User: The target is an arsenate reductase family protein from Puniceicoccales.

Target sequence: MKQEGNYSGETKGIVSLYGKAGCQGNARQVKQLKSAGYVVQFIDLLSRKLEASELTKFTSDRPLHDCVNQRAPLITSGEFDPSTLDEDDLLQAMVENPILIKRPLLFYRGHFACGFDHPLVEQLLGETPPELGCQKHDACNHN

Starting minibinder: MMEVEVREREDYLLLIIRLDDYTVRVLIPKFPTPRNRGVFYRIDDDDDWVFVPEGDLDELRRNDRLRGALEIIRRYLRLLRRRRRR

This is the structural model for those sequences.
Amino acid sequence: MKQEGNYSGETKGIVSLYGKAGCQGNARQVKQLKSAGYVVQFIDLLSRKLEASELTKFTSDRPLHDCVNQRAPLITSGEFDPSTLDEDDLLQAMVENPILIKRPLLFYRGHFACGFDHPLVEQLLGETPPELGCQKHDACNHN
Amino acid sequence: MMEVEVREREDYLLLIIRLDDYTVRVLIPKFPTPRNRGVFYRIDDDDDWVFVPEGDLDELRRNDRLRGALEIIRRYLRLLRRRRRR
Repeated sequence: MKQEGNYSGETKGIVSLYGKAGCQGNARQVKQLKSAGYVVQFIDLLSRKLEASELTKFTSDRPLHDCVNQRAPLITSGEFDPSTLDEDDLLQAMVENPILIKRPLLFYRGHFACGFDHPLVEQLLGETPPELGCQKHDACNHN
Repeated sequence: MMEVEVREREDYLLLIIRLDDYTVRVLIPKFPTPRNRGVFYRIDDDDDWVFVPEGDLDELRRNDRLRGALEIIRRYLRLLRRRRRR
């Protein structure tokens, strides 16, 4: 494996990924980002409890209810229904029970994101020119 | 004496610390959040960067290959903290 050019140590930058230790999905996401050329800092969301002011940085560009981990056992069991809470109460519940937070949370060069489906991830993993007609004949040919 | 090259990029400083038999590369984030301060290091051609939280930097003294770099790492961390306050 090598590709190394060793003249560098240069990277596309540092991505902080807040996830759950042991989660195979978050581990795969870390590997994807590393393969794209980033240095990834993994942060265990459950042990590094965020304050509310920190969490809102990641969630503020979308409705807070869209930043809830709907697969959290509390929700799937019916014990907790986030749709009944206003955003202040929901935010507090997520701070108290980080398993409720949709993973991963991401930070890159001043940009915060919640979820691997966030547009930031498309930017990080690369852009494919969609319909310019690929110059490589074996890749794509809308011609 | 070891040689230190510093390269600055948008979100990190890269320290290239050349020692007698090997090189230690250190990435220092320029804009960490308060809870994730620290550095990444890589020795020679290792495949991955290893993250060391700022509170654990003294642990580098246990690694014979990183011990010589620790004072340099601390110097640049202090420099970045001063620049951030301005």

Advisor: All the structures and binding outcomes that follow are computational predictions, and none has been measured.

User: The first trial mutates the binder with R9A. What happens?

Advisor: It ranks about level with the start, which remains the template, the best design so far. Arg9, on the binder's first strand, forms a salt bridge with target Glu10, and alanine gives that up. The bridge seems dispensable, perhaps because binder Arg7 pairs with the same glutamate.

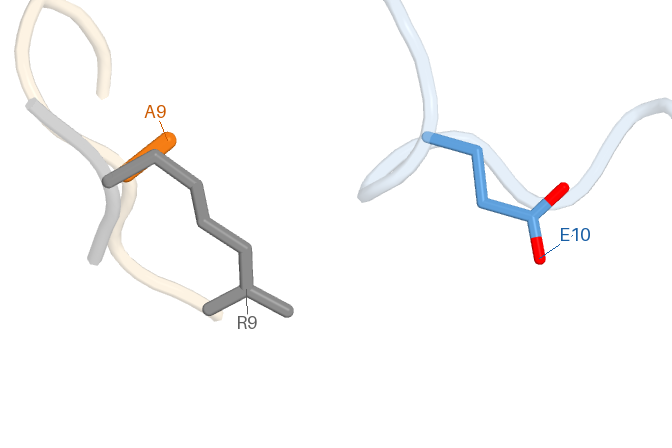
R9A beside target Glu10, with the old side chain gray, the new one orange and target residues blue. The close-ups each come from a single predicted structure, whose polar contacts are dashed; some don't hold up in repeat predictions, and the text doesn't count them.

User: What about L27R with N36S?

Advisor: The pair ranks far lower. In the template, Leu27 on the third strand rests against target Val39, and the binder's loop residue Asn36 lies against target Gln41 and Ile43. The variant cannot be placed reliably. A charge beside valine could be costly, but either mutation might be responsible.

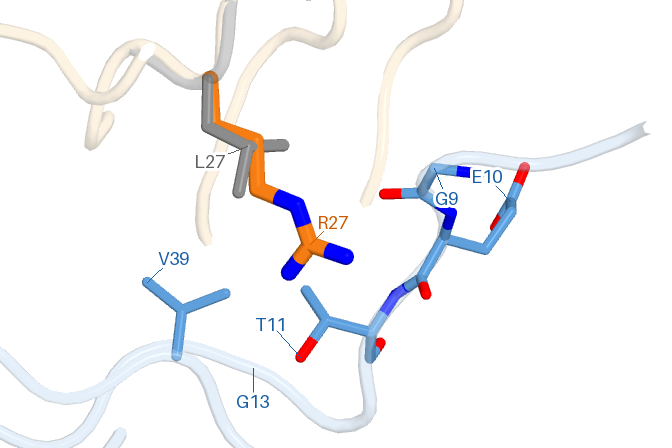
L27R, overlaid on the earlier design's pose, near target Thr11 and Val39.

User: And T23I with F40H?

Advisor: The ranking hardly moves, so the template stays. Binder position 23 makes no lasting contact either way. On the fourth strand, His40 meets target Ile14, Val39 and Gln41 just as Phe40 does, although the binder settles differently. Another flat ring can apparently fill this spot.

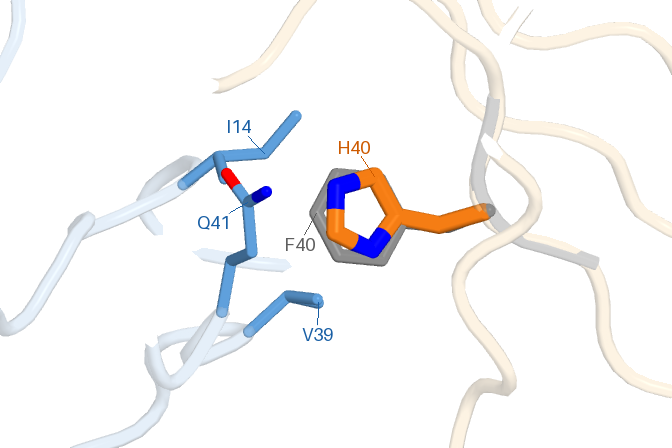
F40H with target Ile14, Val39 and Gln41, the old binder overlaid on the new pose.

User: How does R9F with L27P fare?

Advisor: It is strongly disfavored by the calculation. No dependable binding arrangement emerges, leaving the template's contacts with target Glu10 and Val39 in doubt. Since binder position 9 tolerates alanine, suspicion falls on proline, which lacks the backbone NH that strands use to pair. The bulky Phe9 could also contribute.

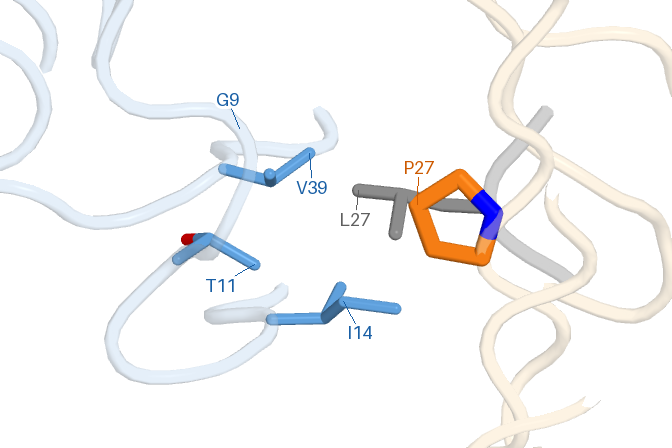
L27P near target Thr11, Ile14 and Val39.

User: Next is D45N with D48E.

Advisor: The calculation is indifferent, and neither is kept. Binder loop position 45 has no regular partner on the target, while Glu48 preserves the salt bridge from Asp48 to target Lys34. Either acid seems to serve.

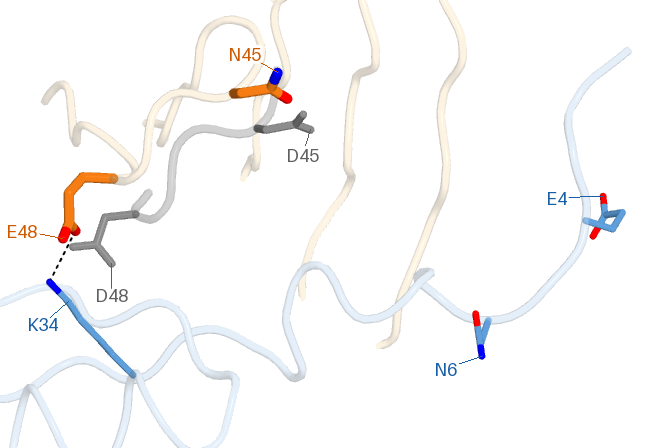
D48E and D45N with target Glu4, Asn6 and Lys34.

User: What does N36V do alone?

Advisor: It ranks far lower. Binder Asn36 sits against target Gln41 and Ile43, whereas the valine variant has no trustworthy placement. Asparagine can adopt backbone shapes that branched valine resists, so it may be supporting the loop, though the contacts cannot establish that.

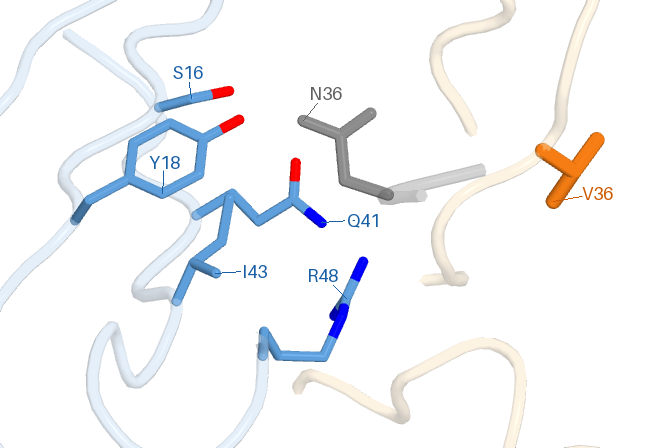
N36V, overlaid on the earlier design's pose, near target Gln41 and Ile43.

User: And F40Y?

Advisor: This mutation is computed to be unfavorable. Binder Tyr40 keeps target Val39 but loses Ile14 and Gln41. The binder moves, and its Arg35 loses a salt bridge to target Glu54 and a hydrogen bond to the Lys49 backbone. The added hydroxyl probably does not fit where the ring used to sit.

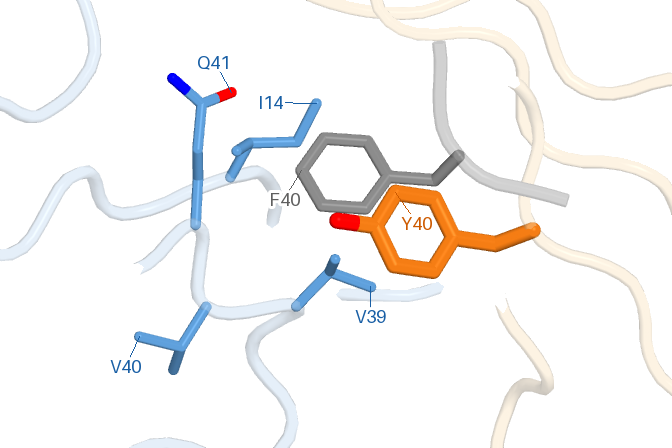
F40Y among target Ile14, Val39 and Gln41.

User: What comes of F31Y with R35E?

Advisor: The pair ranks higher and becomes the template. Both lie in a binder loop. Arg35 pairs with target Glu54 but also sits near the like-charged target Arg48. Glu35 instead forms a salt bridge with that arginine, hydrogen bonds to target Tyr18 and the Gln41 backbone, and leans on Ile43, despite the nearby negative charge of Glu54.

Binder Phe31 only grazes target Phe107, while Tyr31 reaches target Leu132, Asn141 and His142. Turning repulsion into attraction is a plausible explanation, but the credit cannot be divided between the mutations.

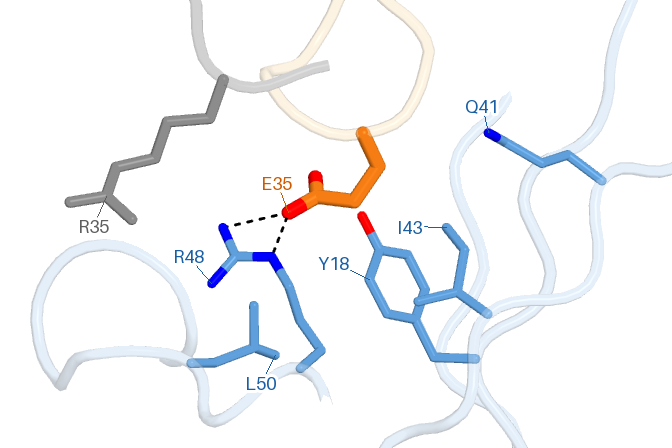
R35E with target Tyr18, Gln41, Ile43 and Arg48, the old binder overlaid on the new pose.

User: How about R9Y with F40M?

Advisor: The calculation heavily disfavors it. Binder Tyr9 trades the salt bridge with target Glu10 for a hydrogen bond to the Ser8 backbone. Binder Met40 retains target Val39 and Gln41 but misses Ile14, and the binder repositions. That bridge was expendable earlier, so losing the ring at 40 is the likelier cause.

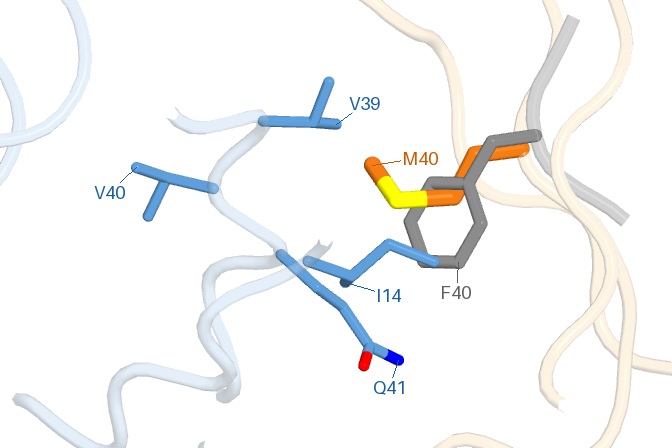
F40M with target Ile14, Val39 and Gln41.

User: Does D44K matter?

Advisor: The ranking is essentially unchanged, and the template stands. Neither residue at this binder loop position holds on to the target, which probably explains why reversing the charge does so little.

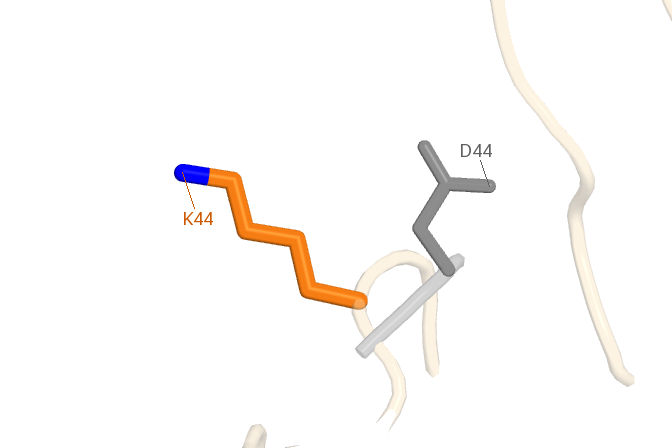
D44K, with no target residue close enough to be drawn.

User: What about E35Y with R42E?

Advisor: This ranks much lower. Binder Tyr35 lies against target Tyr18, Arg48 and Leu50, but lacks glutamate's salt bridge to Arg48 and hydrogen bond to Tyr18. Binder position 42 makes no sustained contact before or after, yet the complex rearranges and binder Asp48 loses target Lys34. Bulk seems a poor substitute for charge at 35, although R42E may share the blame.

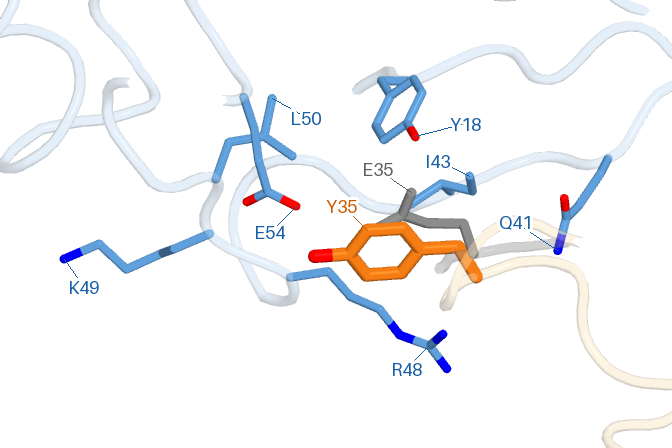
E35Y near target Tyr18, Arg48 and Leu50.

User: And R25F?

Advisor: It is favored by the calculation and is carried forward. Arg25, on the binder's third strand, just brushes target Gly9. Phe25 lies along target Tyr7, Ser8 and Gly9, and binder Leu14 now meets Gly9 too. Glycine leaves its backbone exposed, which likely suits a flat ring better than a flexible, charged chain.

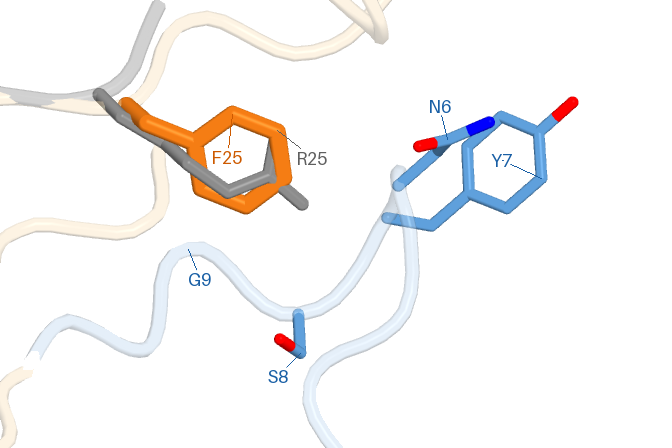
R25F beside target Tyr7, Ser8 and Gly9.

User: What happens with R7H and F40M?

Advisor: They rank far below the template. Binder His7 loses the salt bridge to target Glu10, and Met40 again misses target Ile14. Binder Glu35 also loses its hydrogen bond to target Tyr18 and its contact with Ile43. Both trials containing methionine fall sharply, which points to it, though it is never tried alone.

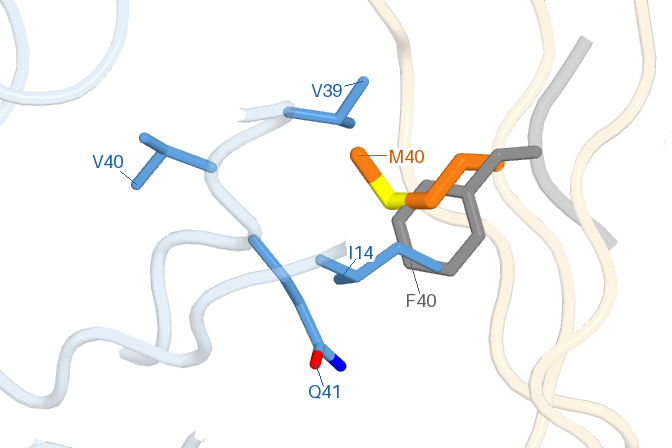
F40M near target Ile14, Val39 and Gln41.

User: How does W49Y compare?

Advisor: It comes out about even and is not adopted. In a binder loop, Trp49 covers target Gly9 and Val39. Tyr49 keeps Val39 and hydrogen bonds to the Gly9 backbone, plausibly making up for its smaller ring.

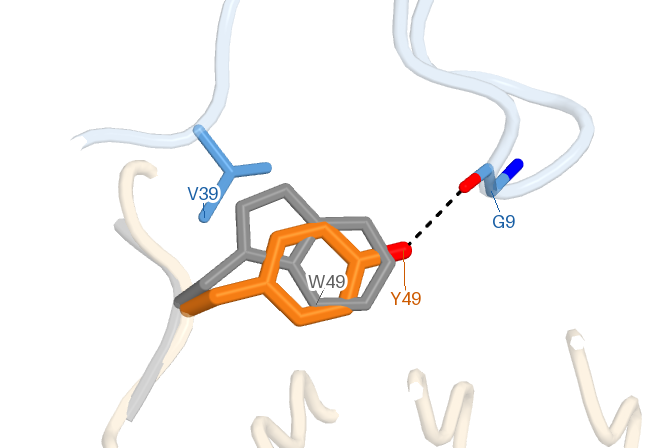
W49Y with target Gly9 and Val39.

User: And Y12R with F40N?

Advisor: The combination is computed to be unfavorable. On the binder's second strand, Arg12 keeps tyrosine's hydrogen bond to the target Thr11 backbone and its contact with Gly13. However, it no longer nestles against Thr11, and it brings positive charge near target Arg109. Binder Asn40 reaches only target Val39. Repulsion and lost packing could both contribute.

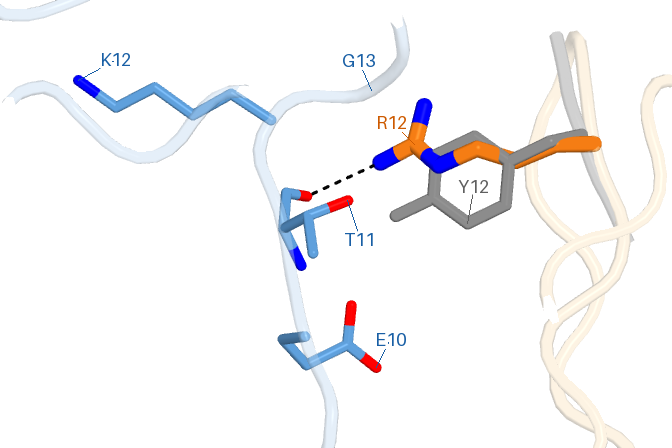
Y12R beside target Thr11 and Gly13.

User: What does P32T with D47E do?

Advisor: It ranks higher and takes over as the template. Both sit in binder loops. Thr32 only skims target Phe107, where proline has no lasting contact, and position 47 stays unengaged. Elsewhere, binder Tyr31 gains target Phe107, binder Glu10 settles against target Arg109, and binder Asp11 regains a hydrogen bond to the target Ile14 backbone. Removing proline may let the loop adjust, but the mutated residues' own contacts do not explain the gain.

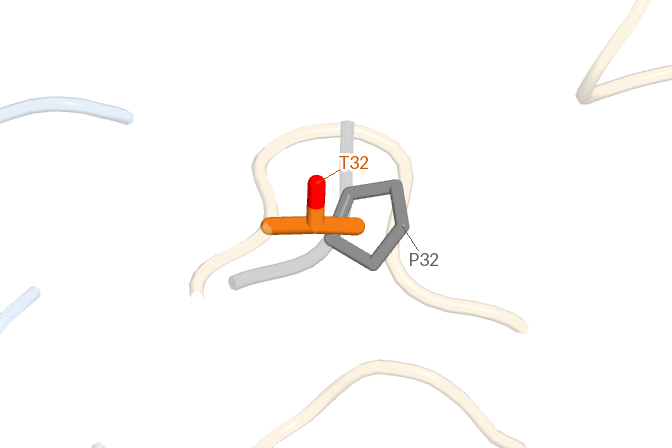
P32T, with no target residue near enough to be drawn.

User: What about F25Y?

Advisor: It ranks about the same, so phenylalanine stays. Either ring at binder position 25 rests on target Ser8 and Gly9, suggesting that the hydroxyl adds little.

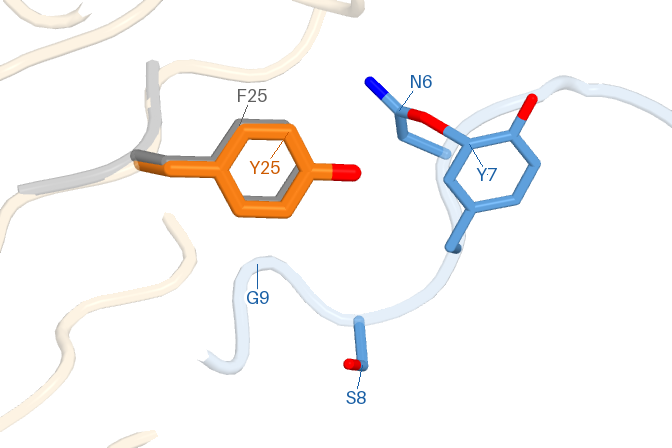
F25Y beside target Ser8 and Gly9.

User: Which design is best overall?

Advisor: The template carrying R25F, F31Y, P32T, R35E and D47E ranks far above the start, with a confidently predicted interface.

Final sequence: MMEVEVREREDYLLLIIRLDDYTVFVLIPKYTTPENRGVFYRIDDDEDWVFVPEGDLDELRRNDRLRGALEIIRRYLRLLRRRRRR

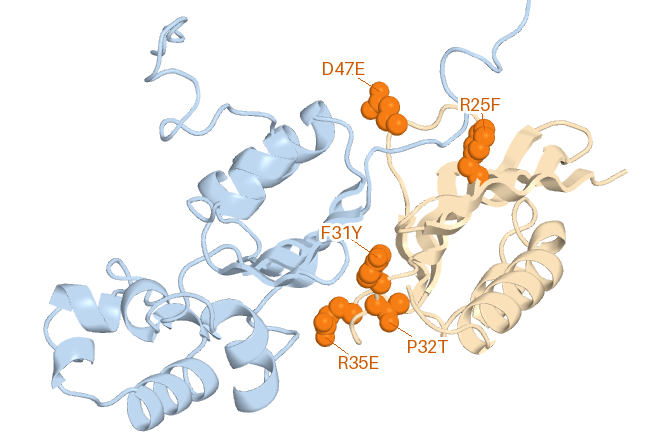
The whole final complex, with the target pale blue, the binder pale orange and side chains that differ from the start as orange spheres.

User: What does this target want from a binder?

Advisor: The predictions favor nonpolar cover for target Ile14 and Val39, supplied by binder Leu27, Pro29 and Phe40. Position 40 seems to need a compact ring that reaches Ile14: histidine is tolerated, while variants with tyrosine, methionine or asparagine lose that contact and rank lower. Aromatic rings at binder positions 25 and 49 suit the target's loop around Gly9. Binder Tyr12 lies along target Thr11 and Gly13, and Tyr31 ends up against target Phe107 and Arg109.

The favored designs also place acids opposite the target's positive charges: binder Glu35 at Arg48, with a hydrogen bond to Tyr18, binder Glu10 at Arg109, and either acid at position 48 facing Lys34. Binder positions 9 and 44 appear more forgiving.

The predictions argue against replacing binder Asn36, even though it has no steady contact in the final complex. On evidence from paired mutations only, they also discourage arginine or proline at binder position 27, and positive charge near target Arg48 or Arg109.